# Side-chain recognition between a nanobody and an SRPBCC family protein

The target is an SRPBCC family protein from Acidimicrobiia.

Target sequence: MVLRASASVEVRATPQEILEFVLDLDRYGQVDSKILAVGSVVGPDEAGRGRVRLWTRLKWTPPAPDAHTFELQRWSRLTFSGVARQPSRLILDFTGVVECQPSPDKTRVTHWYEMRFRGPFRLLERPHRAWLQQDLEEELQRVADWFDRP

Starting nanobody, numbered sequentially along the chain: QVQLVESGGGLVQPGGSLRLSCVASGFTISTESDDVLGWFRQAPGKEREGLSLINADASGKTSYSDSVKGRFTISRDNAKNTVYLQMNSLKPEDTAVYYCVARIPQGRLKYWYWGQGTQVTVSS

Predicted starting complex, target first:
């Protein structure tokens, strides 16, 4: 079974500013509660590809190392794919997408996830459904608020 | 101001043990908080590496990187506002500066704080 969440927000910034912020994960971790720590970010290269190492946590999962790759289509779309695991045990895998559609003074940002819980963690999937959607909506509001700061 | 002060580093032979301590000030480690505490390290010329995190809440859930699982143990003592890293079976590749880290809410945002680091050197 796959959990999905999706939300959109209007942000007073260009697509480039927004997607560069998303990839600046030490700062983005201030708006995304699921990011606990940033280990490294490599890229993007000329093709827009890179990889990150994080530590992440959902509502009822343990903190875990999280490794994923990303692909940036400049400056419209950023896709992340990865896994969160305790050292020898998968917790979940996921795909996340951030899309930007500009207008004259704002950008419409749509962010969505697909997550698949693994093994015994599948019992946590249904309890996370409402939480994940709410967490994503709050994440995007924090992004909009970040760019509204003086 | 939030401060994290590490201690317990030094020189040790391969196979040896050290215990690092990190005393927090400017905030209180509480089982009712969403805070996360942990340890990172960085060797010269290498990426910083997350080693272990621990939840401050009552669950006290921990996680470890593959590189240290089974050899290192994170713990906390809330009464002393302190986080520990017990390091056993040390190897030369564990030589690095070790940093205590904390992720703490301020308003609607969460902020990372880093200690100044303590040197650990593993050599004959």
């Amino acid at each position: 079974m796959v959990l999905r969440a999706s939300a959109s927000v209007e942000v007073r910034a260009t697509p480039q500013e927004i997607l560069e912020f998303v990839l600046d994960l030490d700062r983005y971790g201030q708006v995304d509660s699921k990011i606990l720590a940033v280990g490294s970010v490599v890229g993007p290269d000329e093709a827009g590809r890179g990889r990150v190492r994080l530590w992440t946590r959902l509502k009822w999962t343990p903190p875990a190392p999280d490794a994923h790759t990303f692909e940036l289509q400049r400056w419209s779309r950023l896709t992340f794919s990865g896994v969160a695991r305790q050292p020898s045990r998968l917790i979940l895998d996921f795909t996340g997408v951030v899309e930007c559609q500009p207008s004259p003074d704002k950008t419409r940002v749509t962010h969505w996830y697909e997550m698949r819980f693994r093994g015994p963690f599948r019992l946590l999937e249904r309890p996370h459904r409402a939480w994940l959607q709410q967490d994503l909506e709050e994440e995007l509001q924090r992004v909009a608020d970040w760019f509204d700061r003086p | 101001q939030v401060q994290l002060v590490e201690s317990g580093g030094g020189l040790v032979q391969p196979g040896g043990s050290l215990r690092l301590s990190c005393v927090a000030s400017g905030f209180t480690i509480s089982t009712e908080s969403d805070d996360v505490l942990g340890w990172f390290r960085q060797a010269p010329g290498k990426e910083r590496e997350g080693l272990s995190l621990i939840n401050a809440d009552a669950s006290g859930k921990t996680s470890y990187s593959d590189s240290v699982k089974g050899r290192f143990t994170i713990s906390r003592d809330n009464a002393k506002n302190t986080v520990y890293l017990q390091m056993n079976s040390l190897k030369p590749e564990d030589t690095a500066v070790y940093y205590c880290v904390a992720r703490i809410p301020q308003g609607r945002l969460k902020y990372w704080y880093w200690g100044q680091g303590t040197q650990v050197t593993v050599s004959s």

All structures and outcomes here are computed predictions, and real binding may differ.

## CDR3 beside target D26 and Q30

The first design changes W to R at position 112, where the binder's tryptophan lies against target L36 and A37 and hydrogen-bonds to the L36 backbone. The predicted verdict is strongly favorable, and this becomes the parent sequence. Arginine keeps the A37 contact and reaches target D26 through a salt bridge and a hydrogen bond to its backbone, suggesting that a long, polar side chain suits this site.

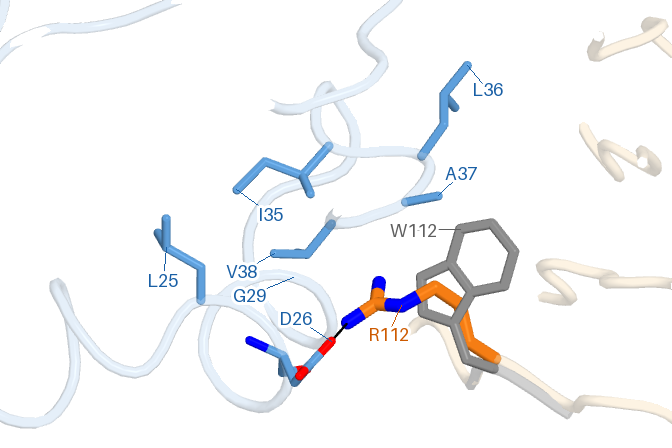
W to R at position 112 (old side chain gray, new orange), with target residues including D26, L36 and A37 in blue. These views use one predicted model apiece and draw its polar contacts as dashes; the text follows the consensus of the predictions, so the two can differ.

The next design combines V to Q at position 36 with L to Y at position 109, replacing residues that touch target L36 and Q30, respectively. This variant is predicted to bind far worse. It has no reliable modelled placement, and neither mutation can be blamed alone.

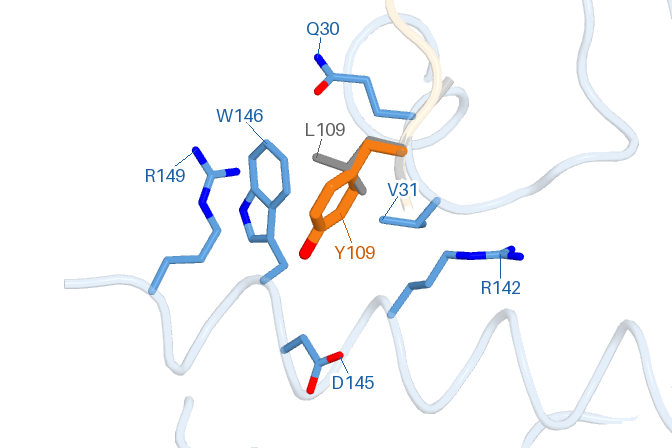
L to Y at position 109, near target Q30, V31 and W146.

L to D at position 109 replaces only the leucine resting on target Q30. With this mutation, the binder is expected to bind much less tightly. Aspartate hardly reaches Q30, so leucine's nonpolar bulk probably matters.

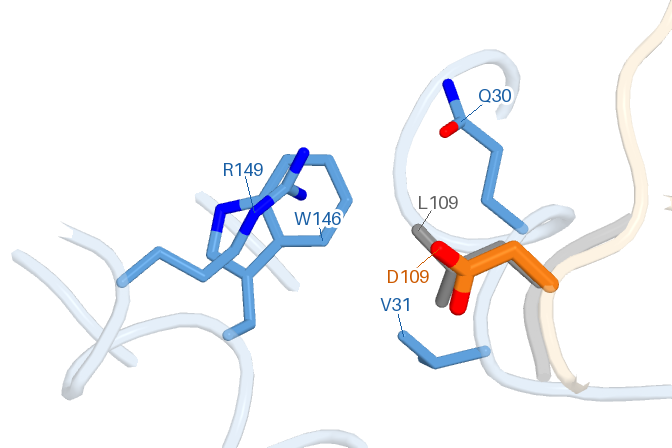
L to D at position 109, near target Q30 and V31.

## CDR2 and CDR1 near target W55 and R57

L to I at position 53 alters a CDR2 residue nestled against target L36, W55 and P63. As long as it is included, the binder is predicted to fall far below the parent sequence. No dependable complex emerges; isoleucine is similarly hydrophobic, so its branching near the backbone may be the difficulty.

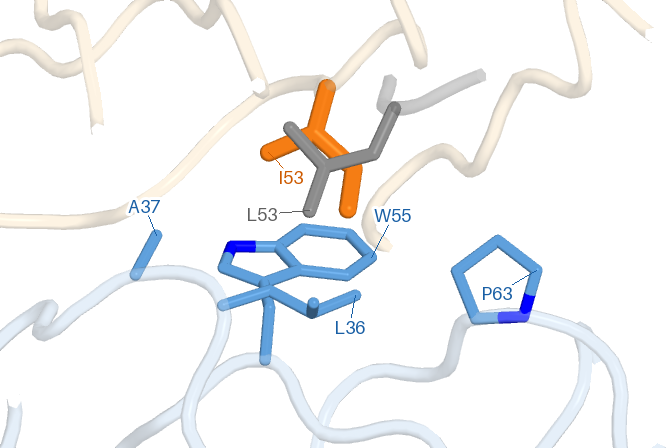
L to I at position 53, with target L36, W55 and P63.

D to R at position 35 reverses a CDR1 charge that only grazes target R57. Swap it in and the model yields a far weaker binder. Arginine finds no lasting partner, and binder K61 loses contact with target P62. Repulsion from R57 or a changed loop shape could be responsible.

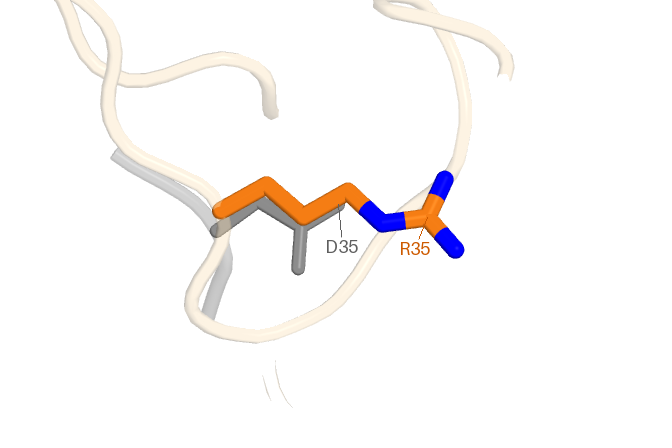
D to R at position 35, with no target residue close enough to draw.

## The loops facing target R142, L36 and R57

R to P at position 108 comes with K to R at position 110. Binder R108 hydrogen-bonds through its backbone to target R142, while K110 pairs with the backbone of target Q30 and touches Q30 and S33; both put positive charge near R142. The computed verdict is favorable, and both mutations enter the parent sequence. The contacts persist, but proline removes one charge beside R142. Reduced repulsion is plausible, although neither mutation is tested alone.

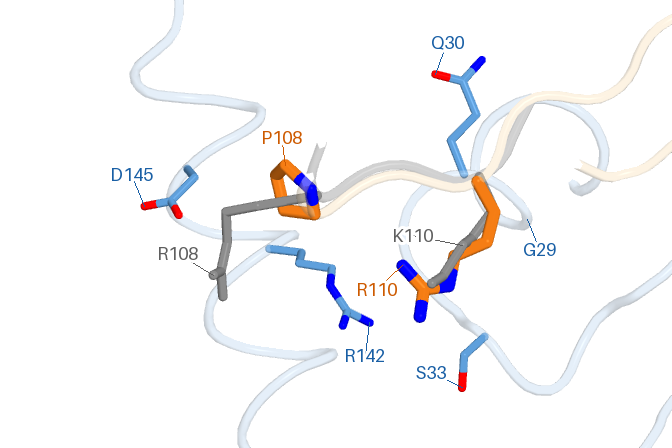
R to P at position 108 and K to R at position 110, with target Q30, S33 and R142.

R to E at position 103 replaces an arginine that touches target L36, hydrogen-bonds to the target S33 backbone and sits near the like-charged R57. This variant is predicted to bind far worse. Its placement is uncertain, so contacts cannot explain why the charge reversal fails.

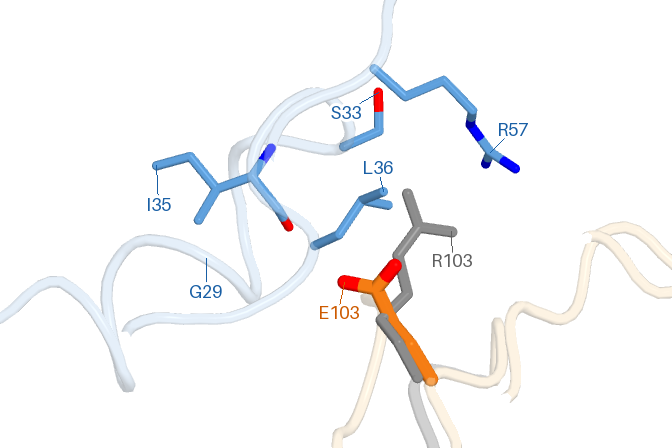
R to E at position 103, near target S33, L36 and R57.

N to E at position 55 is paired with P to Y at position 108. The asparagine touches target R57 and P63 and hydrogen-bonds to R57; the proline's backbone bonds to target R142. With both mutations, binding is expected to be much looser. Glutamate gains a salt bridge to R57 and tyrosine a hydrogen bond to target D145, but binder V36, L53 and K61 lose contact with target L36, P63 and P62, respectively. Lost packing may outweigh the polar gains.

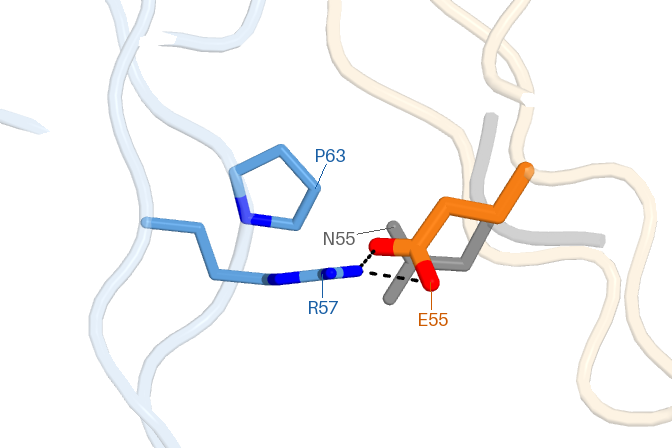
N to E at position 55, with target R57 and P63.

R to Q at position 103 and P to E at position 108 alter the residues meeting target S33 and L36, and R142, respectively. While it carries this pair, the binder is predicted to trail the parent sequence badly. Glutamine touches L36 and bonds to the target I35 backbone, and glutamate preserves the backbone bond to R142. These contacts leave the drop unexplained.

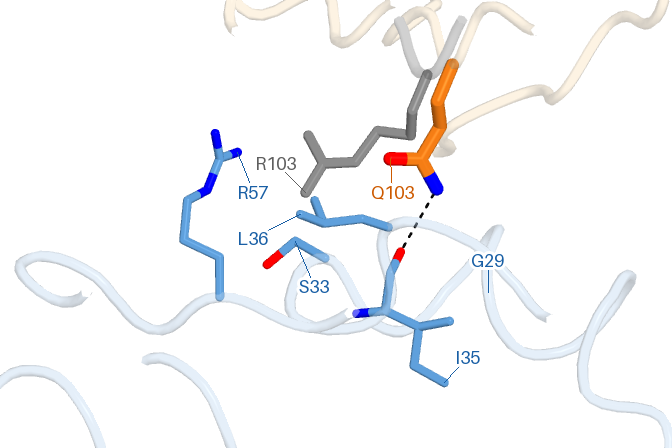
R to Q at position 103, near target I35 and L36.

P to S at position 108 again varies the residue whose backbone meets target R142. Swap in serine and predicted binding stays about the same, so the parent sequence retains proline. The hydrogen bond survives, suggesting that the ring is dispensable.

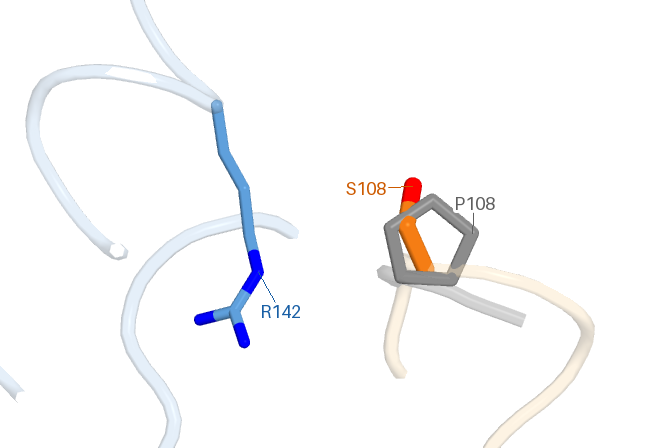
P to S at position 108, beside target R142.

R to Y at position 103 puts an aromatic ring where arginine meets target S33 and L36. The predicted verdict is strongly unfavorable. Tyrosine keeps both contacts, but binder F40 parts from target V38; the ring may subtly disturb the fit.

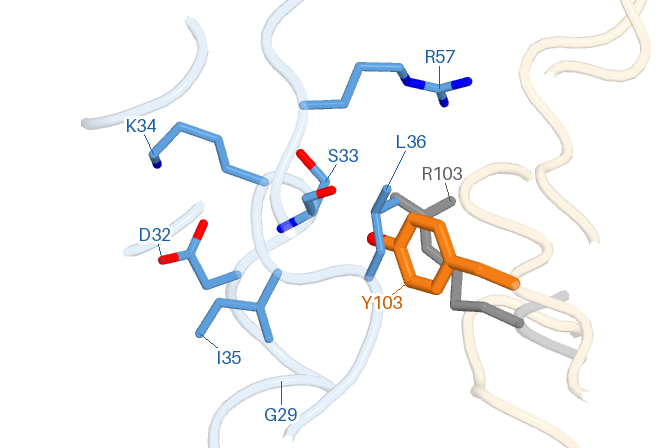
R to Y at position 103, near target S33 and L36.

## Target R57 and the strand carrying L36 and A37

D to I at position 34 accompanies R to Y at position 112. In the parent sequence, the aspartate forms a salt bridge with target R57, while the arginine's only steady contact is now target A37. This variant is predicted to bind worse. Tyrosine touches target G29 and Q30 and bonds to the L36 backbone, but isoleucine has no stable partner. The lost salt bridge may contribute, although binder D57 forms a substitute and the mutations' effects cannot be separated.

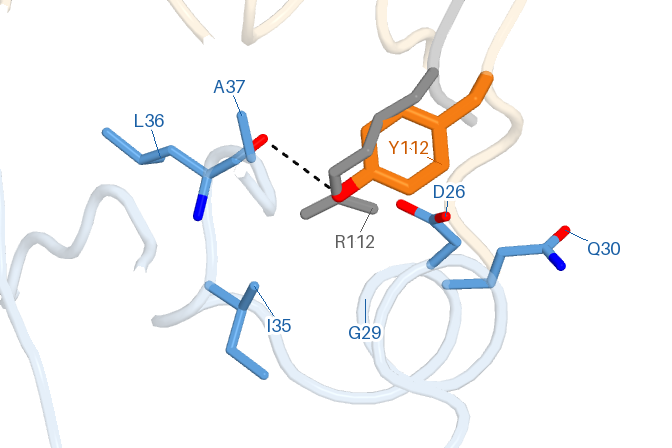
R to Y at position 112, with target G29, Q30 and L36.

N to A at position 55 trims the side chain that meets target R57 and P63. With alanine, the binder is expected to bind less tightly. It scarcely reaches either residue, and a new salt bridge from binder D57 to target R57 apparently cannot replace the lost hydrogen bond and packing.

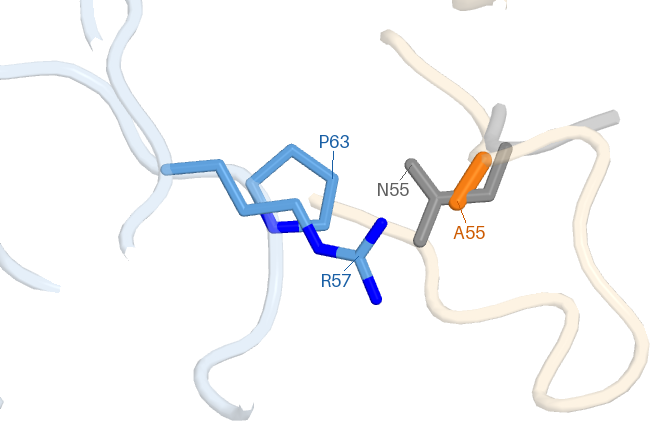
N to A at position 55, with target R57 and P63.

R to K at position 112 keeps the charge of the residue lying against target A37. As long as lysine is present, the binder is predicted to underperform the parent sequence. Lysine only brushes target L25, D26, L36 and A37, suggesting that arginine's broad guanidinium group offers more than charge.

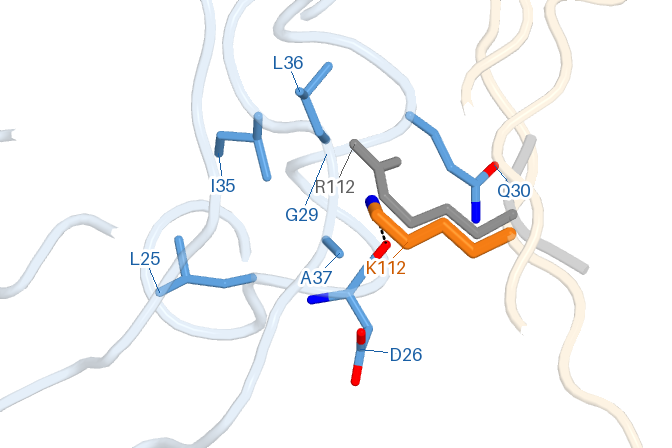
R to K at position 112, near target D26, L36 and A37.

R to N at position 103 shortens the side chain that contacts target S33 and L36 near R57. Swap in asparagine and the predicted result is a far stronger binder, which becomes the parent sequence. Asparagine still touches L36 and hydrogen-bonds to the backbones of target I35 and L36, while binder L109 and W114 gain contacts with target V31 and A37. The short amide probably fits this backbone especially well. Charge removal alone seems insufficient, since the glutamate, glutamine and tyrosine designs all fare poorly.

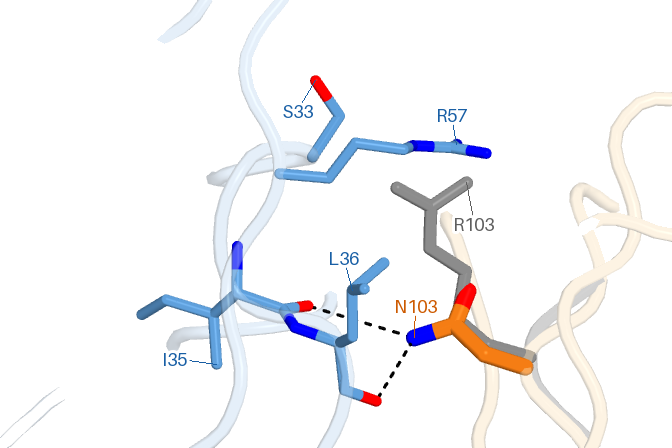
R to N at position 103, with target I35 and L36.

## The whole interface

The best design carries N103, P108, R110 and R112 and is predicted to bind far better than the start.

Final sequence: QVQLVESGGGLVQPGGSLRLSCVASGFTISTESDDVLGWFRQAPGKEREGLSLINADASGKTSYSDSVKGRFTISRDNAKNTVYLQMNSLKPEDTAVYYCVANIPQGPLRYRYWGQGTQVTVSS

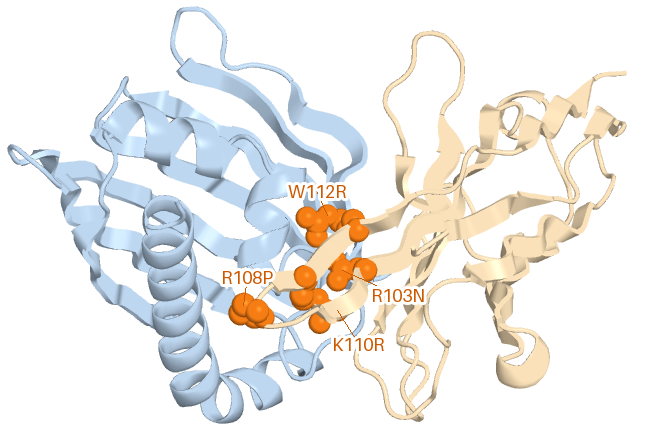
The final complex, with the target pale blue, the binder pale orange and side chains that differ from the start as orange spheres.

The predictions favor a short, neutral amide at binder position 103 and arginine at 112, both engaging the target's backbone. Position 108 works through its own backbone and accepts proline or serine alongside R110. Leucines at 53 and 109 supply packing, asparagine suits 55, and binder D34 and V36 maintain contacts with target R57 and L36, though neither is varied alone. Framework residues F40, E47 and R48 extend the interface along target A37 to S40.

The predictions disfavor glutamate or tyrosine at 103, aspartate at 109, arginine at 35 and tryptophan at 112. They also caution against seemingly conservative swaps, such as isoleucine at 53 or lysine at 112, and against new polar contacts that come at the expense of packing.